User: My target is an AbrB/MazE/SpoVT family DNA-binding domain-containing protein from bacteria, possibly a single domain of it.

Target sequence: MAQSTKNIETLIADGGDINIGALPPHECAATAADGSNCLAMLVRRDGETFNALLKRLDKAIGMAWSDDLFIDEVNDGESDLL

Starting antibody Fv: VH: EVQLVESGGGLVQPGGSLRLSCAASGLILSNNDMRWVRQAPGKGLEWVSLIMFNGKTFYADSVKGRFIISRHNSKNILYLQMNSLRAEDTAVYFCARAGSGTGLAVWGQGTAVTVSA VL: DIQLTQSPSFLSASVGDRVTITCRASQGIKKGLAWYQQKPGRAPKLLIYAASRLQSGVPSRFSGSGSGTVFTLTISSLQPEDFATYYCQQYRKIPWTFGQGTKLEIK

The predicted pose of the binder on its target:
């Protein structure tokens, strides 16, 4: 099975972090940050499994690195790109 | 509509202190990376400080140790405490936030700080 | 620190002209570049982010291109309201830095 968390693993190895949990007003959001940028903020969708959310976060980190696009569903609503 | 309104600028002597405020509406400050950017008279733009959504703070070398960025989450106000002010700190100070992209999509109109004997 | 150098520093052009402003980075920044327009006494206005993506509400005559170290902002048909100073800004690495600006004057 291809590693759907490869970007998360690289981020953490490079000193970044992720957080998954409550982020009011949202009951569950997933965030990723390197040392100085928020790379992604995702809101867990209705019915989305924890693993599906992690896969979306991993893709969002990849887009931040490759395209300099930082997905922010907390402030901007559900993204069409993920 | 998202709005940022700075206040607290004024005239201050070298070595003095001043606290800038940035009142936000239409967004939750603690869910955003917030920045201060300044512009000296007739000059370009200079990034000053960042407070990330997770509370981590960063400063330009020119202000490190003298300026403190902070926020009051329930009031939705961003602050910049400026200590040991110098003439070269004279500028218009803007607060700003990135939108869903990565550029600074929302800016306040700025508050002027003059450091003069 | 990553230095951004804009060229030209001053540009004079007529309404309807095509204008191009260049931003060169001292190190590679992939697509982590934004362009701003600033009119006197006003806050900067974001035009372009991620090198080539148009910010919502910005007229389509503005476009950006480039990757790595060389980037351009193009105005395809200059309008009277485009008189302003234009800045590039990199957001790949702290400290975030701005170009020195390009003042665009309209004849």
């Amino acid at each position: 099975m291809a590693q759907s968390t490869k970007n998360i693993e690289t981020l953490i190895a490079d000193g970044g972090d992720i957080n998954i949990g409550a982020l009011p007003p949202h009951e569950c959001a997933a965030t990723a940050a390197d040392g100085s940028n928020c790379l992604a903020m995702l809101v867990r969708r209705d019915g989305e499994t924890f693993n599906a959310l992690l896969k979306r976060l991993d893709k969002a980190i990849g887009m931040a690195w490759s395209d300099d696009l930082f997905i922010d569903e907390v402030n901007d609503g559900e993204s069409d790109l993920l | 509509e998202v709005q940022l309104v700075e206040s607290g600028g004024g005239l201050v002597q070298p070595g003095g202190s001043l606290r800038l405020s940035c009142a936000a509406s239409g967004l939750i400050l603690s869910n955003n990376d917030m920045r201060w950017v300044r512009q000296a008279p007739g000059k370009g733009l200079e990034w000053v400080s960042l407070i990330m959504f997770n509370g981590k703070t960063f400063y330009a070398d020119s202000v490190k140790g003298r300026f403190i960025i902070s926020r009051h989450n329930s009031k939705n106000i961003l602050y910049l405490q400026m200590n040991s002010l110098r003439a070269e700190d004279t500028a218009v100070y803007f607060c700003a936030r990135a939108g869903s992209g990565t550029g600074l999509a929302v800016w306040g109109q700025g508050t002027a700080v003059t450091v003069s004997a | 620190d990553i230095q951004l150098t804009q060229s030209p520093s001053f540009l004079s052009a007529s309404v309807g002209d095509r204008v191009t402003i260049t931003c060169r980075a001292s190190q590679g920044i992939k697509k982590g570049l934004a362009w701003y327009q600033q009119k006197p006494g006003r806050a900067p206005k974001l035009l372009i982010y991620a090198a080539s993506r148009l910010q919502s509400g910005v007229p389509s005559r503005f476009s950006g291109s480039g990757s790595g170290t060389v980037f351009t902002l193009t105005i395809s048909s200059l309008q009277p309201e485009d008189f302003a100073t234009y800045y590039c800004q990199q957001y790949r690495k702290i400290p975030w830095t701005f170009g020195q600006g390009t003042k665009l004057e309209i004849k």

Where does the antibody sit?

Advisor: It covers a loop around Ser36 and Asn37, a patch including Thr31 and Met41, and an acidic stretch from Asp67 to Asp76. Antibody residues are labelled heavy or light, the rest are the target's, and numbering is sequential along each chain. All structures and outcomes here are computed predictions, plausible but untested.

User: What does a candidate with heavy Asp33Trp, heavy Phe53Glu and heavy Ser100Tyr do?

Advisor: Heavy Asp33 hydrogen-bonds to the Cys38 backbone, heavy Phe53 rests against Thr31, Cys38 and Met41, and heavy Ser100 hydrogen-bonds to Asp76. Predicted binding is far weaker than at the start. No reliable placement emerges, and no single mutation can be blamed.

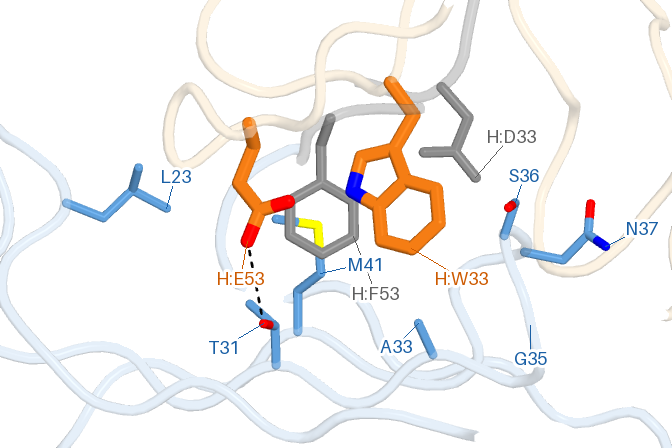
Heavy Phe53Glu and heavy Asp33Trp near Thr31, Asn37 and Met41, with old side chains gray, new ones orange and target residues blue. These views use one predicted model apiece and draw its polar contacts as dashes; only those that persist from model to model count as bonds in the text.

User: And light Ala50Asn?

Advisor: The alanine grazes Asp67 and Asp68. This candidate ranks lower than the start. Its placement is uncertain; perhaps asparagine lacks room.

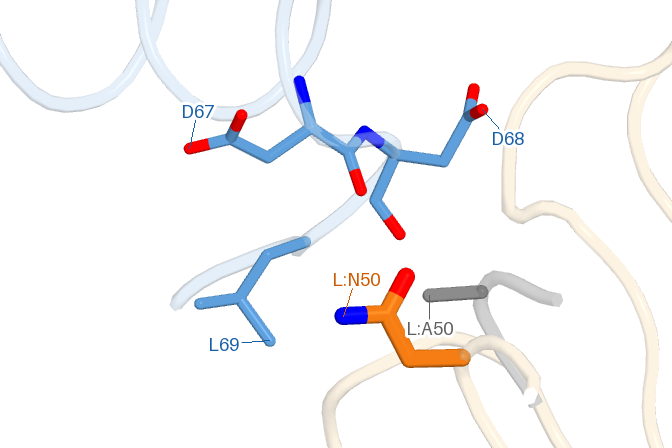
Light Ala50Asn beside Asp67, Asp68 and Leu69.

User: What about heavy Asn31Asp?

Advisor: The asparagine contacts Leu23 and Val74 and hydrogen-bonds to the Pro24 backbone, while its own backbone bonds to Asn75. Predicted binding is much weaker, with no dependable pose. Aspartate's side chain cannot donate a hydrogen bond, which probably costs the Pro24 link.

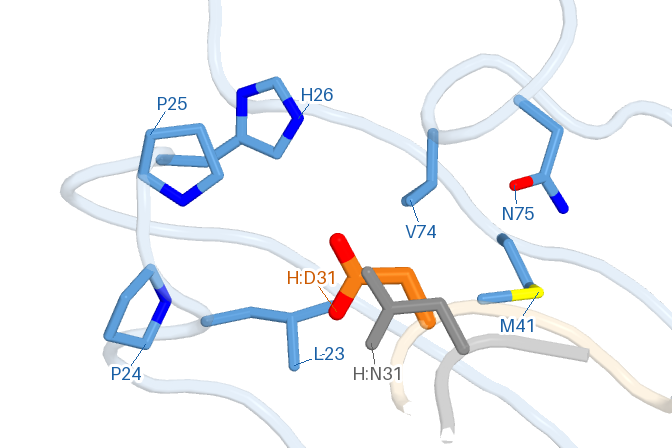
Heavy Asn31Asp among Leu23, Pro24, Val74 and Asn75.

User: Heavy Gly101Asp?

Advisor: The glycine only brushes Phe70. The candidate ranks far lower and cannot be placed reliably. The acidic stretch may repel the added negative charge.

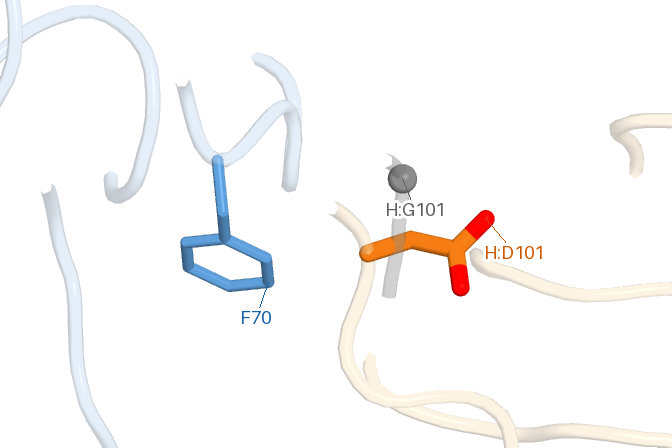
Heavy Gly101Asp next to Phe70.

User: How does heavy Gly101Phe compare?

Advisor: Replacing that same glycine leaves predicted binding about level, so the start remains the current lead. The ring contacts Cys38 through Met41, Phe70 and Asp72, but the pose shifts. Hydrogen bonds from heavy Asp33 to Cys38 and light Gly32 to Asp68 disappear, as does heavy Arg97's salt bridge with Asp72. Gains and losses seem to cancel.

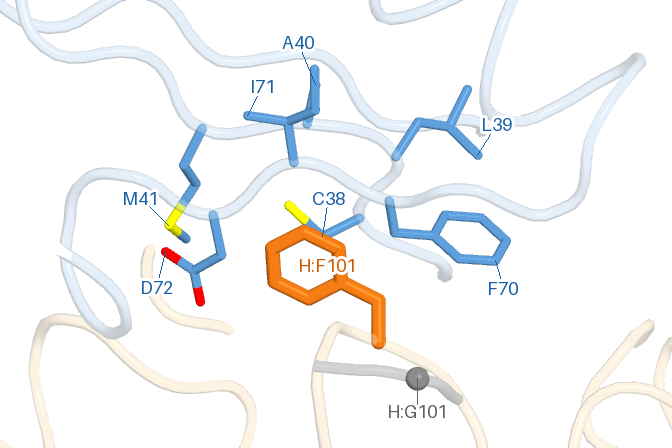
Heavy Gly101Phe near Cys38, Met41 and Phe70, with the old binder overlaid on the new pose.

User: Suppose heavy Phe53Tyr, heavy Phe58Tyr and light Tyr91Lys come together?

Advisor: Heavy Phe53 covers the Thr31 patch, heavy Phe58 lies against Gly35 and Ser36, and light Tyr91 skims Asn37 and Asp68. Predicted binding is stronger, making this the current lead.

Heavy Tyr53 keeps its packing, reaches Ala33 and hydrogen-bonds to Thr31. Heavy Tyr58 bonds to the Gly35 backbone, light Lys91's backbone bonds to Asn37, and light Trp96 settles against Ser36. The added hydrogen bonds plausibly help, though the mutations' contributions cannot be separated.

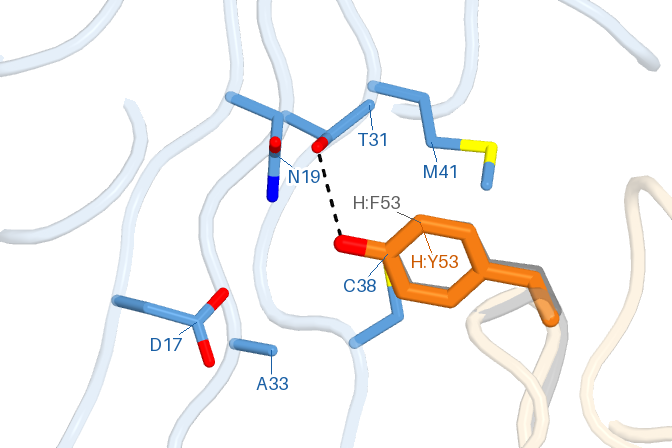
Heavy Phe53Tyr with Thr31, Ala33, Cys38 and Met41.

User: What does heavy Gly101Met do on that background?

Advisor: Here the glycine lightly touches Asp68 and Phe70. The candidate ranks lower than the current lead. Methionine merely grazes Asn37 and Phe70, while heavy Ser100 gains contact with Phe70. These contacts don't explain the drop.

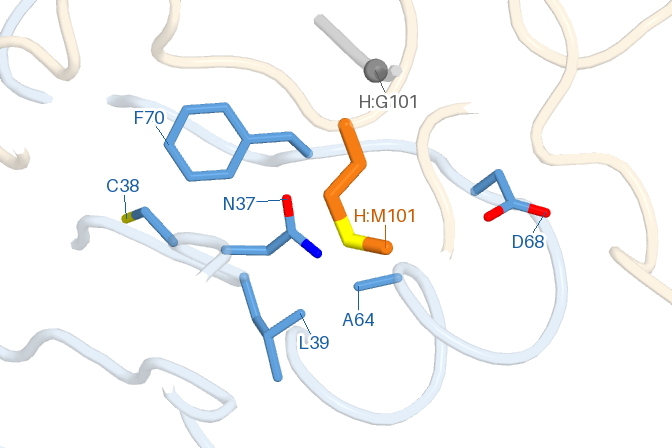
Heavy Gly101Met near Asn37, Asp68 and Phe70.

User: And heavy Met52Gln?

Advisor: The methionine lies against Ser36 and Asn37. Glutamine ranks higher and joins the current lead. It hydrogen-bonds to the Asn37 backbone, suggesting that a neutral amide suits this polar loop.

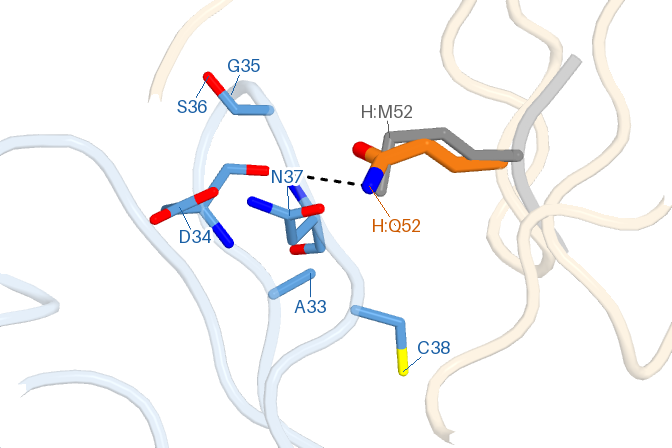
Heavy Met52Gln beside Ser36, Asn37 and Cys38.

User: What happens with heavy Tyr53Asp?

Advisor: The tyrosine bonds to Thr31 and covers Ala33, Cys38 and Met41. Predicted binding becomes far weaker, and the pose is unresolved. A short, charged side chain probably cannot replace a ring on this largely nonpolar patch.

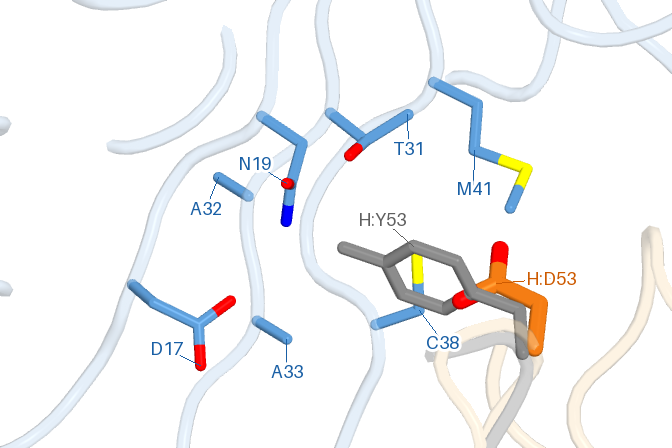
Heavy Tyr53Asp overlaid on the earlier design's pose, near Thr31, Ala33 and Met41.

User: How about light Arg53Lys, light Lys91Tyr and light Trp96Ile?

Advisor: Light Arg53 leans on Leu69, light Lys91's backbone bonds to Asn37, and light Trp96 now just skims Ser36 and Asn37. Together the mutations rank far lower. Without a trustworthy pose, the cause stays open.

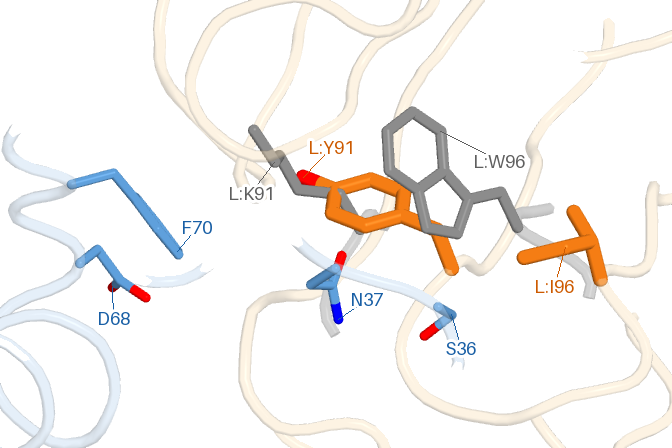
Light Lys91Tyr and light Trp96Ile near Ser36, Asn37 and Phe70.

User: Heavy Leu50Tyr?

Advisor: The leucine hardly reaches Ser36. Predicted binding is essentially unchanged, and the current lead stays. Tyrosine presses against Ser36, but heavy Tyr53 loses Ala33, possibly an even trade.

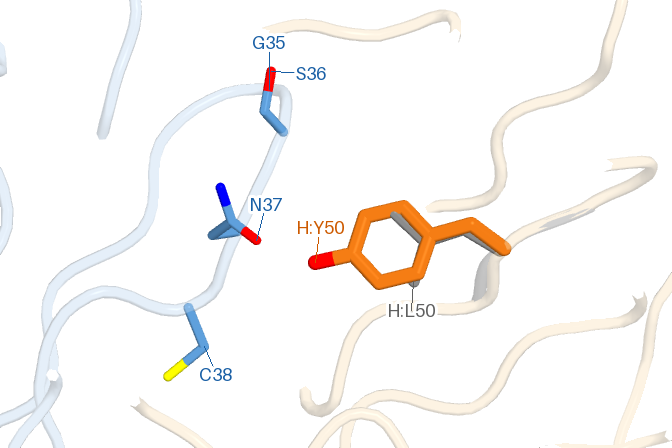
Heavy Leu50Tyr beside Gly35, Ser36 and Asn37.

User: What of heavy Gly101Trp with light Lys30Met and light Arg53Trp?

Advisor: Heavy Gly101 brushes Phe70, light Lys30 grazes Trp65, and light Arg53 rests on Leu69. This candidate ranks far lower and has no clear placement. Two bulky tryptophans might crowd the interface, but neither is tested alone.

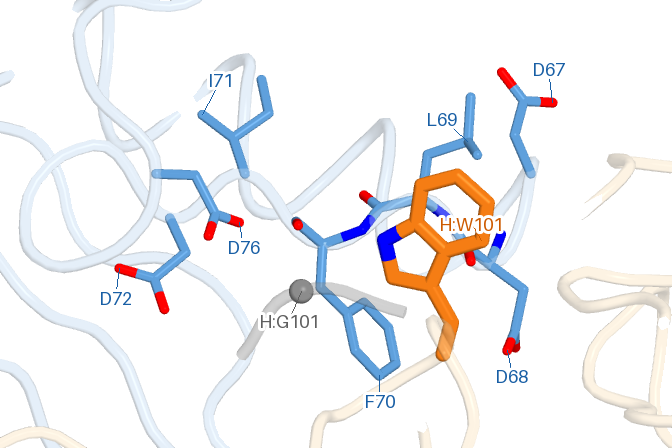
Heavy Gly101Trp overlaid on the earlier design's pose, near Asp68, Phe70 and Asp72.

User: And heavy Gln52Lys?

Advisor: The glutamine bonds to the Asn37 backbone. With lysine, predicted binding is much weaker and the pose uncertain. Methionine and glutamine are both neutral, so charge may be poorly tolerated here.

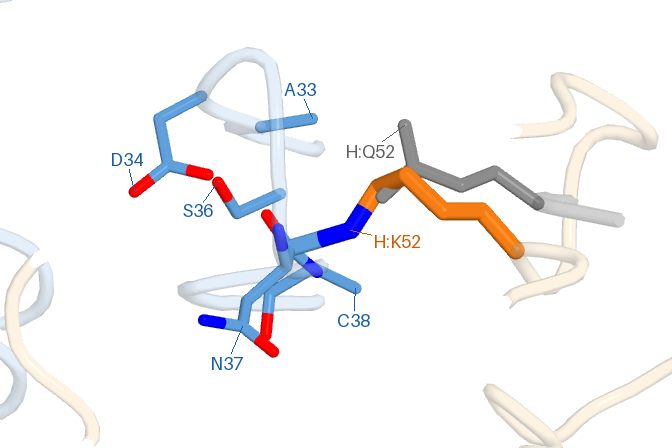
Heavy Gln52Lys near Asp34, Ser36 and Asn37.

User: How do heavy Asn31Val, heavy Lys56Gly and light Arg92Thr fare?

Advisor: Heavy Asn31 engages Leu23, Pro24, Val74 and Asn75. In the current lead, heavy Lys56 forms a salt bridge with Asp17, and light Arg92 bonds to the Trp65 backbone. The combination ranks far lower, with no reliable structure. Losing several polar interactions is a plausible cause.

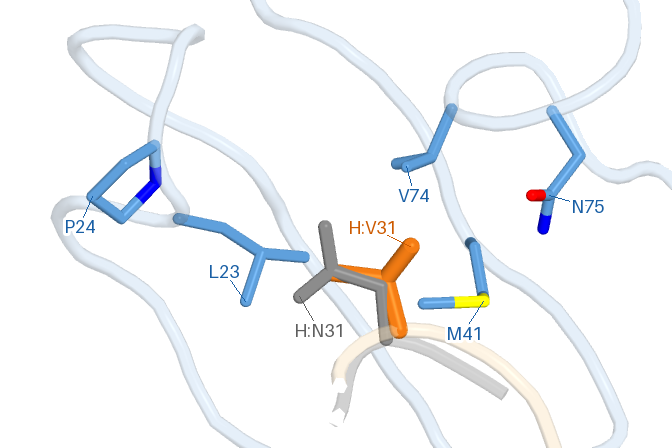
Heavy Asn31Val among Leu23, Pro24, Val74 and Asn75.

User: What about heavy Gly101Asn?

Advisor: The glycine still has only marginal contact with Phe70. Predicted binding is stronger, and the mutation enters the current lead. Asparagine nestles against Phe70, and their backbones hydrogen-bond. A compact, neutral side chain may permit that pairing without aspartate's charge or the bulk of the larger substitutes.

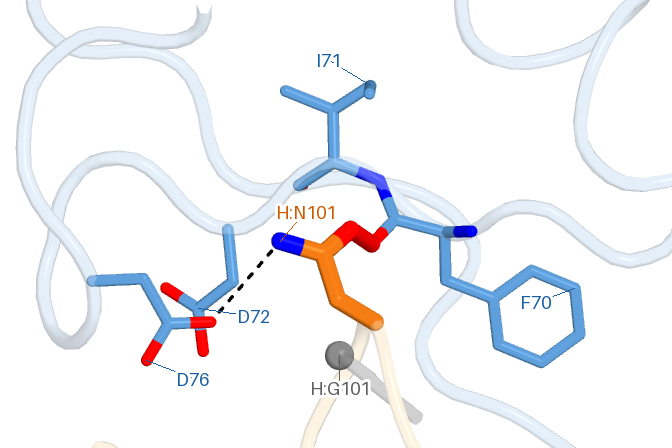
Heavy Gly101Asn beside Phe70, Ile71 and Asp72.

User: And heavy Asn32Leu?

Advisor: The asparagine hydrogen-bonds to Asn75. Leucine ranks far lower. It touches Asn75 without that bond, heavy Asn31 loses its Leu23 contact and Pro24 bond, and light Arg92 loses its packing against Trp65. The asparagine probably helps position its loop.

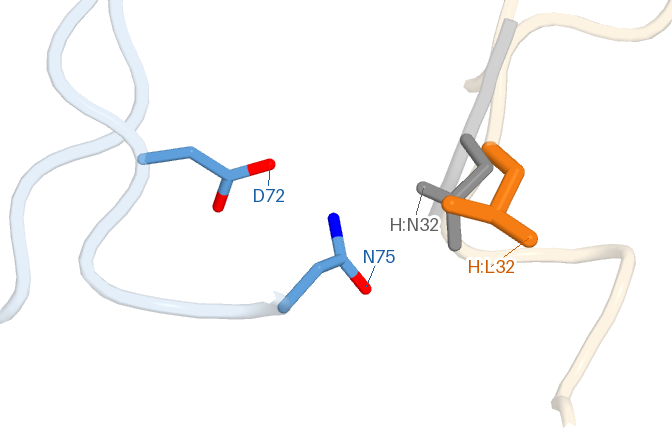
Heavy Asn32Leu near Asp72 and Asn75.

User: Which design is best overall?

Advisor: It carries heavy Met52Gln, heavy Phe53Tyr, heavy Phe58Tyr, heavy Gly101Asn and light Tyr91Lys. It ranks far higher than the start, with moderate confidence in its predicted interface.

Its sequence: VH: EVQLVESGGGLVQPGGSLRLSCAASGLILSNNDMRWVRQAPGKGLEWVSLIQYNGKTYYADSVKGRFIISRHNSKNILYLQMNSLRAEDTAVYFCARAGSNTGLAVWGQGTAVTVSA VL: DIQLTQSPSFLSASVGDRVTITCRASQGIKKGLAWYQQKPGRAPKLLIYAASRLQSGVPSRFSGSGSGTVFTLTISSLQPEDFATYYCQQKRKIPWTFGQGTKLEIK

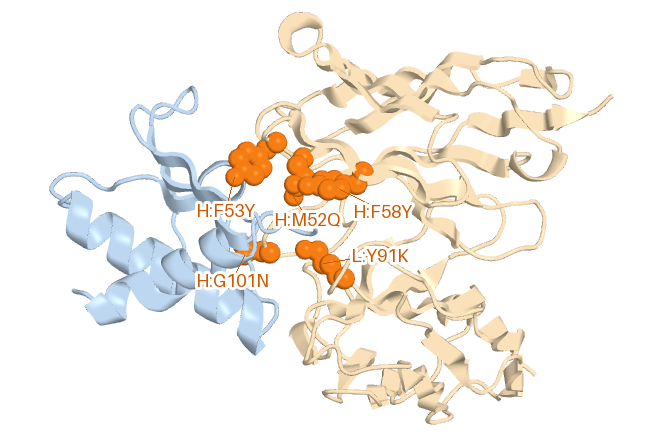
The whole final complex, target pale blue and binder pale orange, with side chains that differ from the start as orange spheres.

User: So what does this target want from a binder?

Advisor: The predictions favor neutral amides: heavy Asn31 and heavy Asn32 facing Pro24 and Asn75, heavy Asn101 against Phe70, and heavy Gln52, although its Asn37 bond is not evident in the final model. They favor an aromatic ring at heavy 53 over the Thr31 and Met41 patch, with heavy Tyr53, heavy Tyr58 and light Lys91 supported as a group. Heavy Arg97 and light Arg92 pair with the acidic stretch, while heavy Asp33 holds the Cys38 backbone.

They disfavor aspartate at heavy 31, 53 or 101, lysine at heavy 52, leucine at heavy 32, methionine at heavy 101 and asparagine at light 50. Extra packing brings no predicted gain where it displaces existing contacts.